# Reshaping a helical minibinder against YybR

The target, the putative HTH-type transcriptional regulator YybR: MTRGDLFDPACPTRRLLDRIGSKWTSMVVKLLAEADPAELRFSELQRRMPGVSQKMLSVTLRALAEDGLVTRRVEGAVPPRVHYGLTELGRSLEVPLAALREWAEAHMAEIDTAAGRVS

The starting minibinder, 88 residues long: GKKEEEEEEEEEEEKKKEKLKKIIKEIDEIMEMLYEAIQEIEKAIKKDKKEKKKNSERKERRKPLILWLKMMLEFLYNVKKELEKKLQ

A model of the two together, with the target as the first chain:
């Protein structure tokens, strides 16, 4: 049985988030929280998020920044390097998301049963 | 024999019910955390009130993140309801 790693496609938590949408938000918040207080570059986030397109990651990060959950800092290199981190509000969002991930990994059998196993 | 088997089955069924109650309580705790996060995000959105007044549009638009969090709440509530049925 595959371990419950959010970045593994077989992960119970990832399958749950696929069902309720916006899995990229949860993955971004988790990765930034793990690096916090350090920032991550766009390319690092993309590399650690199997299956995300550049466009989808950009849309996700823009939405999170507009909501005040993520910081965006442009370094003046050539080409420019963009760094992302969490705001304090973003850190508070990770609290329920982490709890949900741990809960889903511990109870996926009960979730599957409740979600629609009918005999 | 037969009476002991019935008592053992009742004890194991009660154990399963206690496990379900614990899982349901954990769902409630997660839902509370989500509700608090939604409230904090809504407060942050209210601070941008000045920009909204420029357009004064009446349509209330929900931010996609808040909608997603509310969908997660609804999902958890439905799982909780299904688990509660198993306690009956």

The site was a largely helical face of YybR, with a hydrophobic stretch including Ile20, Leu93, Pro96, Leu97, Leu100 and Trp103, bordered by polar residues such as Ser22, Thr25, Asp67 and Glu110. The binder laid two helices across it. Every structure and binding outcome here was predicted, with nothing measured.

Each mutant was made from the best design so far, the template. Swapped residues belong to the binder, and the partners they touch belong to the target.

## 1. I30L/L34E

In the binder's first helix, Ile30 packed against Ala99, Leu100 and Trp103, and Leu34 against Pro96. The predicted consequence of I30L/L34E was impaired binding. The mutant found no reliable pose. A carboxylate beside Pro96 was probably costly to bury, though the altered branching at 30 could also have mattered.

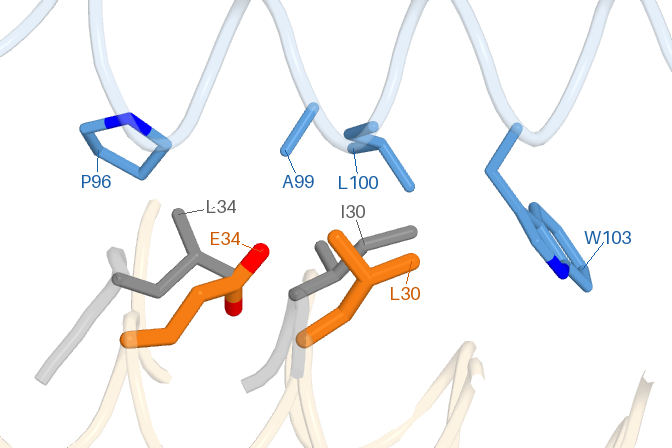
I30L/L34E near Pro96, Ala99, Leu100 and Trp103, with old side chains gray, new ones orange and target residues blue. These views use one predicted model apiece and draw its polar contacts as dashes; the text follows the consensus of the predictions, so the two can differ.

## 2. M33K/V79L

Met33 lay across Val95, Pro96 and Ala99, while Val79, in the second helix, grazed Trp103 and Ala114. This mutant was expected to bind less tightly than the template. Its placement was uncertain. Lysine matches methionine's reach, but its charge plausibly suited that nonpolar patch poorly.

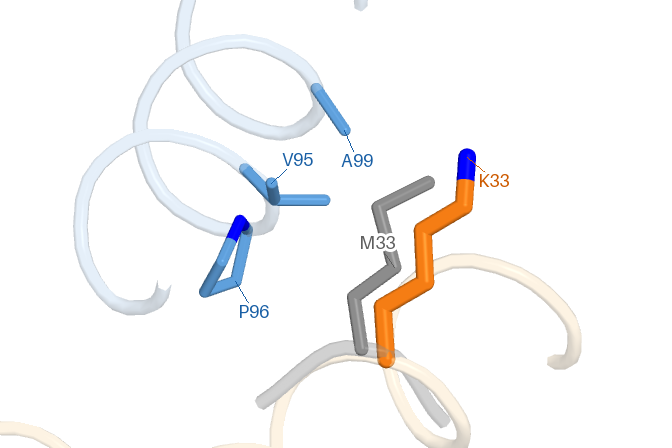
M33K beside Val95, Pro96 and Ala99.

## 3. E40W/L65Y

Glu40 of the first helix brushed Leu89, and Leu65 of the second packed against Leu69 and Leu93. With E40W/L65Y, the binder was predicted to hold YybR less avidly. No dependable complex emerged. Both swaps added aromatic bulk, and either may have crowded this end of the site.

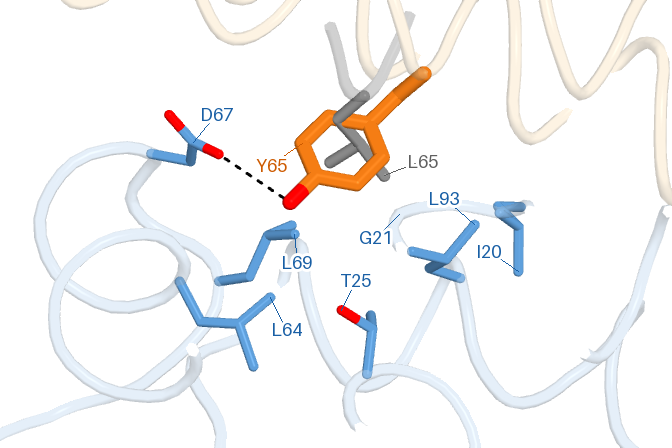
L65Y with Thr25, Leu64, Asp67, Leu69 and Leu93.

## 4. E26H/I27Y

Binder residues Glu26 and Ile27 both leaned on Trp103, and Glu26 hydrogen-bonded to His107. The computed verdict on E26H/I27Y was destabilizing for binding. The pose became uncertain, perhaps because two new rings could not fit around the target's indole, or because the hydrogen bond suffered.

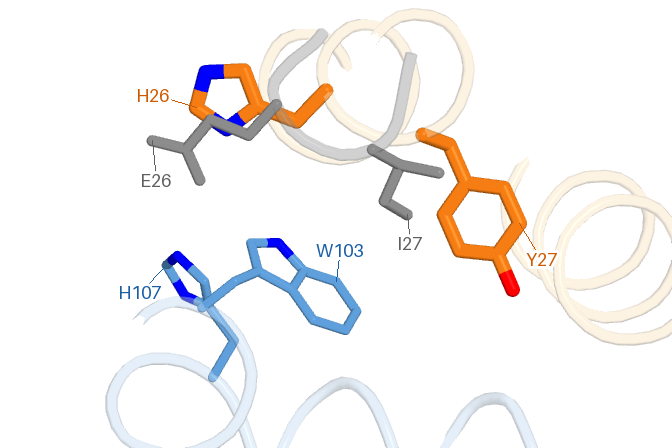
E26H/I27Y laid onto the template's pose, near Trp103 and His107.

## 5. L34F/K86M

Leu34 rested on Pro96, and Lys86, near the binder's C-terminus, just reached Thr113. What followed from L34F/K86M was a predicted enhancement of binding, and this mutant became the template.

Phe34 kept Pro96 and added Leu100, whereas Met86 only skimmed Arg117. Elsewhere, Trp68 gained packing on Ile20 and Glu82 on Arg117, while Leu76 loosened from Leu100. Fuller coverage of the hydrophobic stretch by the ring seemed the likeliest explanation, although the swaps were not separated.

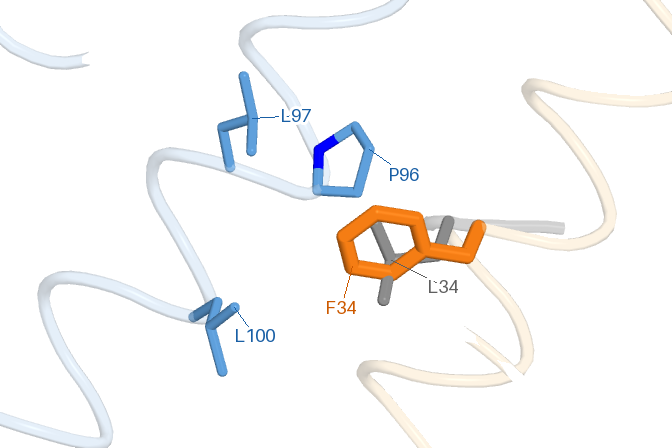
L34F alongside Pro96, Leu97 and Leu100.

## 6. L76H/V79Y

On the binder's second helix, Leu76 now touched Leu100 only lightly, as Val79 did Trp103. The mutant was predicted to bind far less tightly than the template. It could not be placed with confidence. Light contact need not mean spare room, and these polar rings may have been awkward between the hydrophobic surfaces.

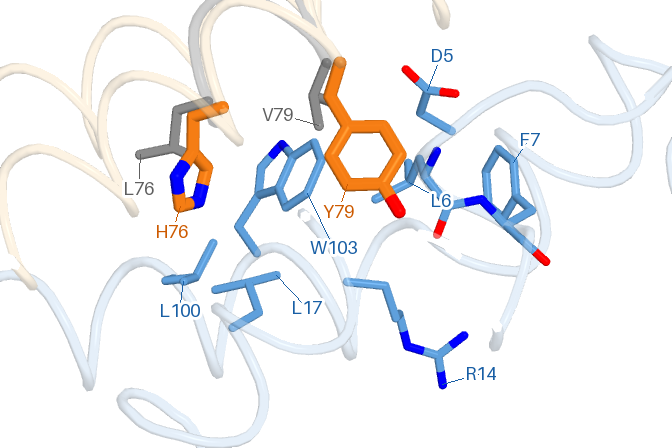
L76H/V79Y laid onto the template's pose, near Leu6, Phe7, Leu17, Leu100 and Trp103.

## 7. I30F/L83M

Ile30 sat against Ala99, Leu100 and Trp103, while the binder's Leu83 had no consistent partner in this template. I30F/L83M was expected to bind much less avidly, and gave no trustworthy pose. Since leucine at 30 had also accompanied a loss, I suspected a need for isoleucine's particular shape, though neither swap was tested alone.

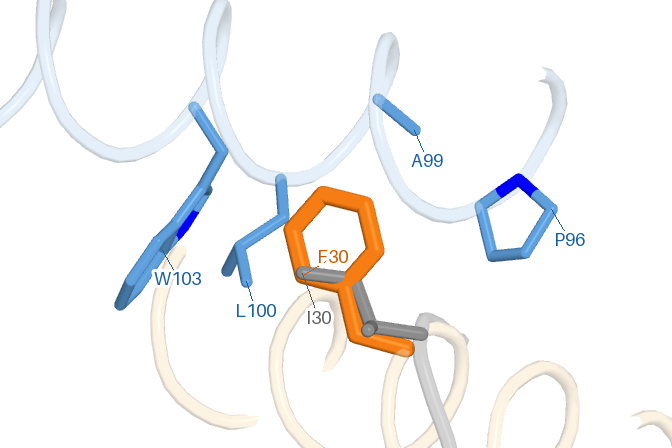
I30F among Pro96, Ala99, Leu100 and Trp103.

## 8. F34N/L83W

Phe34 covered Pro96 and Leu100, and Leu83 still lacked a steady contact. The calculation judged F34N/L83W strongly destabilizing for binding. No clear pose remained. Like glutamate before it, asparagine at 34 put a polar group on a greasy surface, and the large indole at 83 may have added strain.

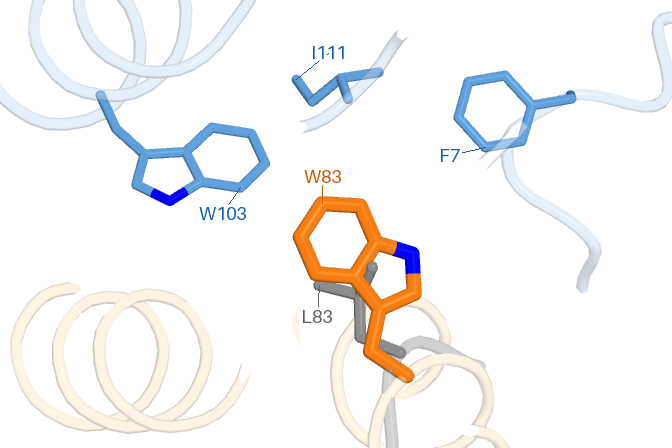
L83W near Phe7, Trp103 and Ile111.

## 9. E32V/W68E

Glu32, in the first helix, had no lasting contact with YybR, and Trp68, in the second, packed on Ile20. E32V/W68E brought a large predicted enhancement of binding and became the template.

The pose shifted. Val32 stayed clear of the target, while Glu68 hydrogen-bonded to Thr25. Phe34 gained Leu97, Ile45 reached Asp67 and Arg62 reached Val59, as Arg61 left Glu66 and Phe75 left Leu6. A smaller, polar residue at 68 may have let the binder settle differently, but an indirect effect of Val32 could not be excluded.

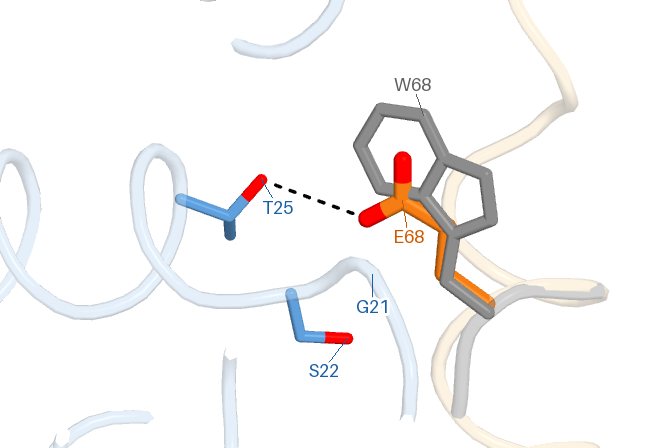
W68E near Gly21, Ser22 and Thr25, with the old binder laid onto the new pose.

## 10. L83P/M86L

In the shifted pose, Leu83 packed against Trp103, Glu110 and Ala114, and Met86 against Thr113. This mutant was modelled as binding far less tightly than the template, with no credible placement. Proline lacks the amide hydrogen a helix needs, so it probably distorted the end of the second helix.

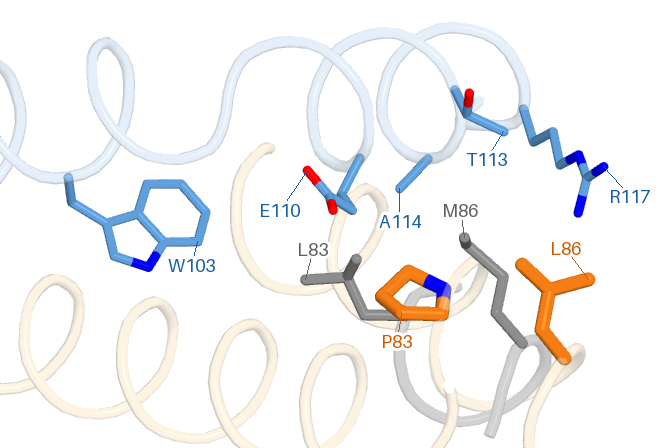
L83P/M86L laid onto the template's pose, with Trp103, Glu110, Thr113, Ala114 and Arg117.

## 11. E68V/F75M

Glu68 hydrogen-bonded to Thr25, and the binder's Phe75 nestled among Leu16, Arg19, Ile20 and Val118. Much less avid binding was predicted for E68V/F75M, and the pose was unresolved. Valine could not make the hydrogen bond, and methionine lacked the ring's broad face. Either loss might have been enough.

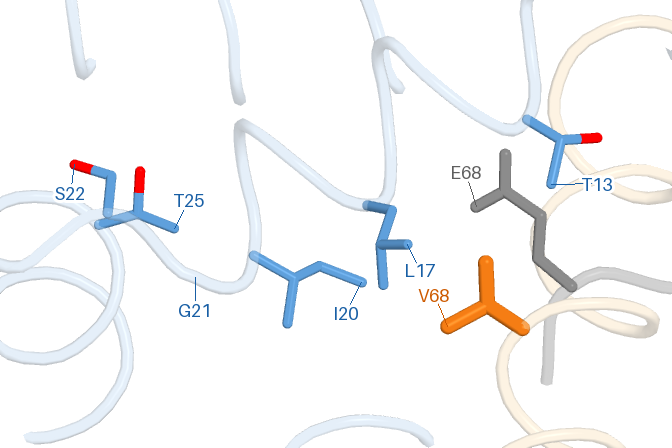
E68V near Leu17, Ile20, Gly21, Ser22 and Thr25.

## 12. M33W/E68Q

Met33 spanned Val95, Pro96 and Ala99, while Glu68 held Thr25. M33W/E68Q came out as strongly destabilizing for binding in the prediction. It too lacked a reliable pose. Glutamine can still hydrogen-bond, so either the charge at 68 mattered or tryptophan was too bulky at 33, or both.

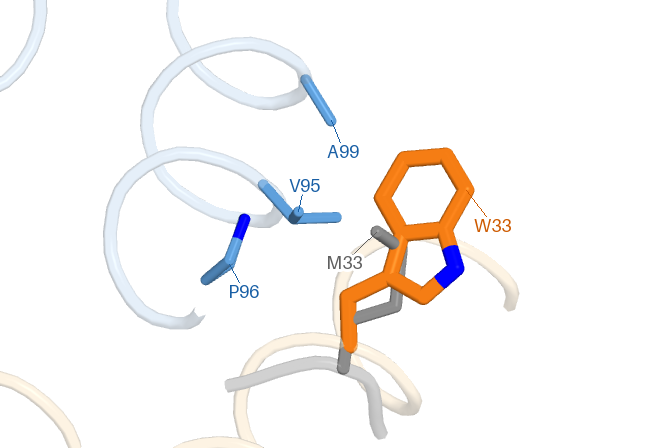
M33W beside Val95, Pro96 and Ala99.

## 13. L65E/L76V

Leu65 packed against Leu64, Asp67 and Leu69 of the target, and Leu76 against Leu100. The computed effect of L65E/L76V was a severe impairment of binding.

Val76 kept Leu100, but Glu65 lay against Ala63 and Asp67, having left both leucines. Ile45 lost Asp67, and Arg62 lost Val59 and Ala63. Trading hydrophobic packing for a carboxylate beside an aspartate looked like the main penalty.

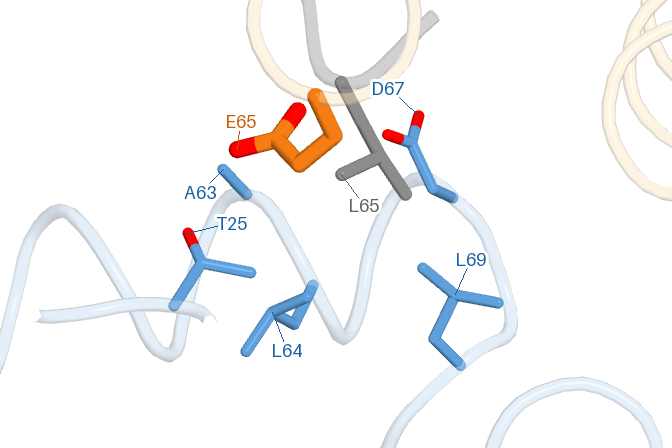
L65E with Ala63, Leu64, Asp67 and Leu69.

## 14. K59R/E82H

Lys59, in the binder's loop, had no steady partner, and Glu82 packed on Ala114 and Arg117. The mutant was expected to bind less tightly than the template.

Arg59 remained free, and His82 kept only Ala114. Leu76 gained Trp103, but Ile23 lost its backbone hydrogen bond to that residue, and the Ile45 contact with Asp67 and Arg62 contact with Val59 disappeared. An acid probably complemented the target's Arg117 better than histidine did.

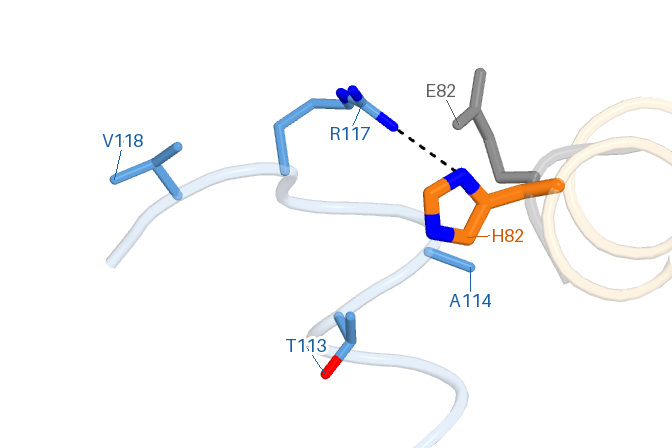
E82H near Thr113, Ala114, Arg117 and Val118.

## 15. E26V/L65I

Glu26 lay on Trp103 and hydrogen-bonded to His107, while Leu65 met Leu64, Asp67 and Leu69. The binder carrying E26V/L65I was predicted to bind far less avidly, and no convincing pose was found. Valine removed a hydrogen-bonding group, and both new residues were β-branched, which may have disturbed the helices or their fit.

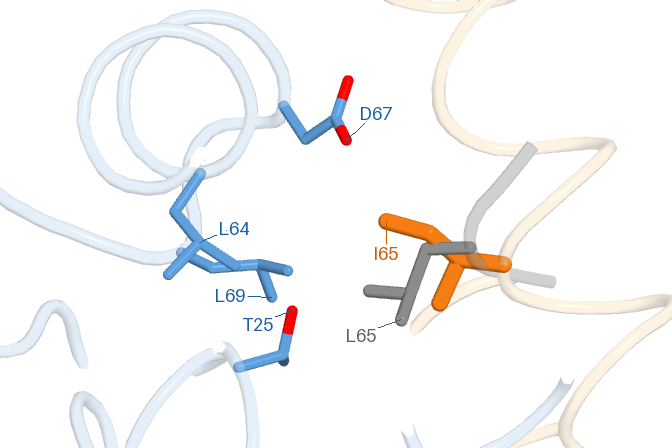
L65I with Thr25, Leu64, Asp67 and Leu69.

## 16. I27G/E57D

Ile27 packed on Trp103, and Glu57, in the binder's loop, made no regular contact. The predicted verdict was stabilizing for binding, so I27G/E57D was carried forward as the template.

Gly27 only brushed Trp103, and Asp57 stayed unengaged. Leu20 gained Glu110, while Glu26 stopped packing on Trp103 and Arg62 left Ala63. These contacts did not readily explain the gain. Relief of crowding near the indole was one possibility.

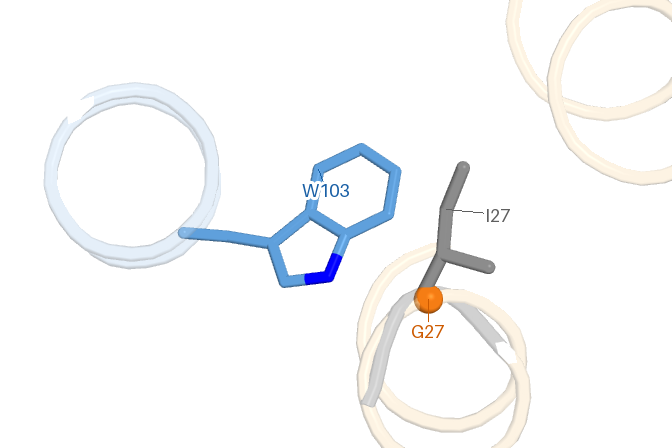
I27G next to Trp103.

## 17. E40A/R62L

Glu40 now packed on Leu89 and hydrogen-bonded to Ser92, whereas Arg62, in the binder's loop, had no stable partner. E40A/R62L led to a predicted impairment of binding.

Ala40 scarcely reached either residue. Leu62 packed on Asp67, Arg61 formed a salt bridge to Asp67 and a hydrogen bond to the Glu66 backbone, and Leu76 gained Trp103. However, Leu65 lost Leu69, Glu68 lost Thr25 and Phe75 lost Ile20. The new loop contacts apparently could not repay the losses along the helices.

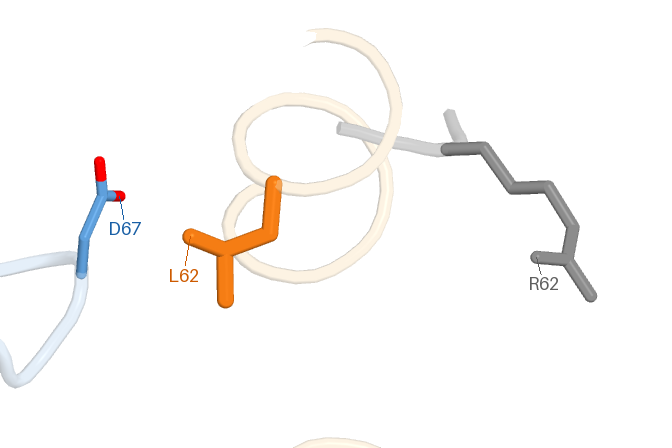
R62L beside Asp67, with the old binder laid onto the new pose.

## 18. V79L/L83F

Val79 packed on Ala115, and Leu83 on Trp103, Glu110 and Ala114. The mutant was expected to bind about as tightly as the template, which was retained.

Leu79 added Trp103 and Ala114, and Phe83 added Ile111. Glu26 and Leu76 also gained Trp103, but Leu20 lost Glu110, Glu40 lost Leu89 and Leu76 lost Leu100. The extra bulk seemed to redistribute the packing without improving it.

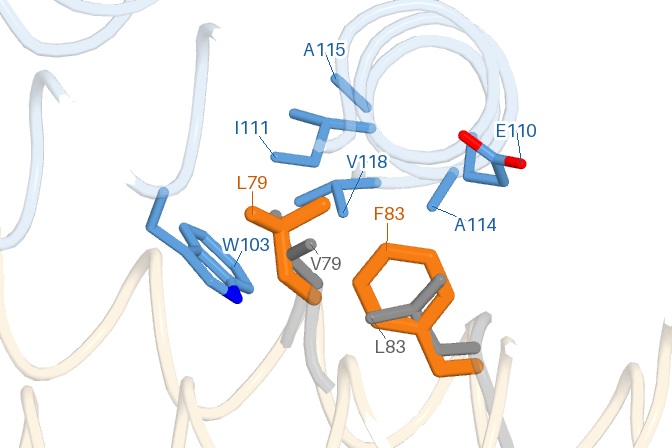
V79L/L83F with Trp103, Glu110, Ile111, Ala114, Ala115 and Val118.

## 19. E68W/F75W

Glu68 hydrogen-bonded to Ser22 and Thr25, and Phe75 packed among Leu16, Arg19, Ile20, Ala115 and Val118. E68W/F75W was predicted to bind less avidly than the template.

Trp68 spread over Leu17, Ile20, Ser22, Thr25 and Leu97, still hydrogen-bonding to Ser22 but no longer to Thr25. Leu76 gained Trp103, while Trp75 retained only Leu16. The larger ring at 75 probably fitted poorly, so the loss could not be pinned on position 68 alone.

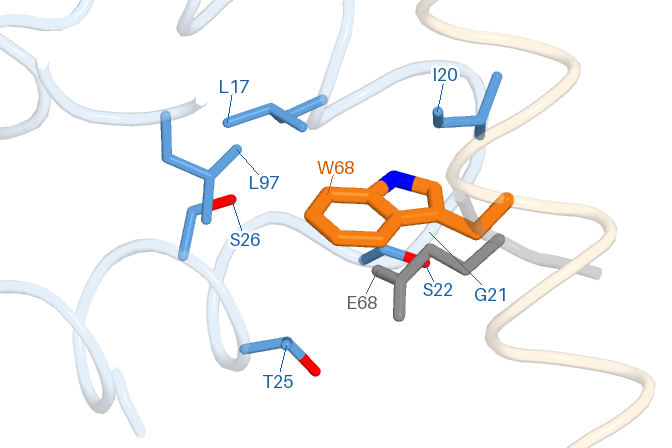
E68W among Leu17, Ile20, Ser22, Thr25 and Leu97.

## What YybR wanted from a binder

The best design was mutant 16, carrying I27G/E32V/L34F/E57D/W68E/K86M. It had a confidently modelled interface and was predicted to bind far better than the starting binder.

Its sequence: GKKEEEEEEEEEEEKKKEKLKKIIKEGDEIMVMFYEAIQEIEKAIKKDKKEKKKNSDRKERRKPLILELKMMLEFLYNVKKELEKMLQ

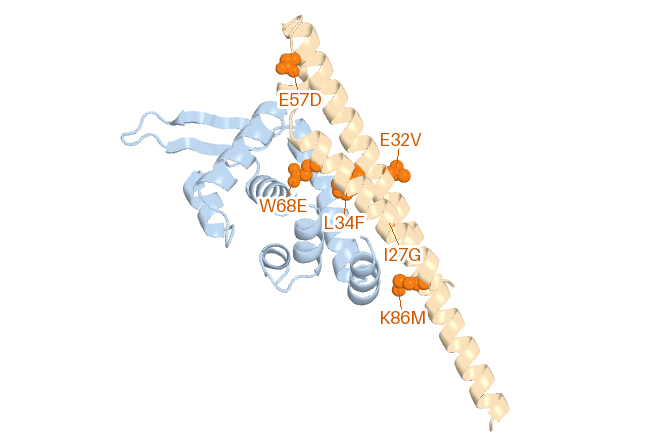
The final complex, with the target pale blue, the binder pale orange and side chains that differ from the start as orange spheres.

The predictions favored a hydrophobic core with closely matched shapes. On the binder's first helix, Ile30, Met33 and Phe34 covered the target from Val95 to Trp103, with Ile23 on Trp103 and Ile41 on Leu89 and Leu93. On the second, Leu65 met Leu64 and Leu69, Met72 met Ile20 and Leu97, Leu76 met Leu100, and Phe75 fitted between Leu16, Ile20 and Val118. Positions 79 and 83 together tolerated larger hydrophobic residues without benefit, and position 27 needed no side chain.

Around that core, the favored designs had glutamates facing polar partners: Glu68 with the target's Ser22 and Thr25, Glu26 with His107, Glu40 with Ser92 and Glu82 with Arg117. The binder's Lys19 supplied a salt bridge to Glu110.

Because every swap came paired, individual preferences remained inferences. With that caveat, the predictions argued against charged or polar residues at 33, 34, 65 and 76, large rings at 27, 30, 33 and 65, tryptophan or methionine at 75, proline at 83, and giving up those glutamates.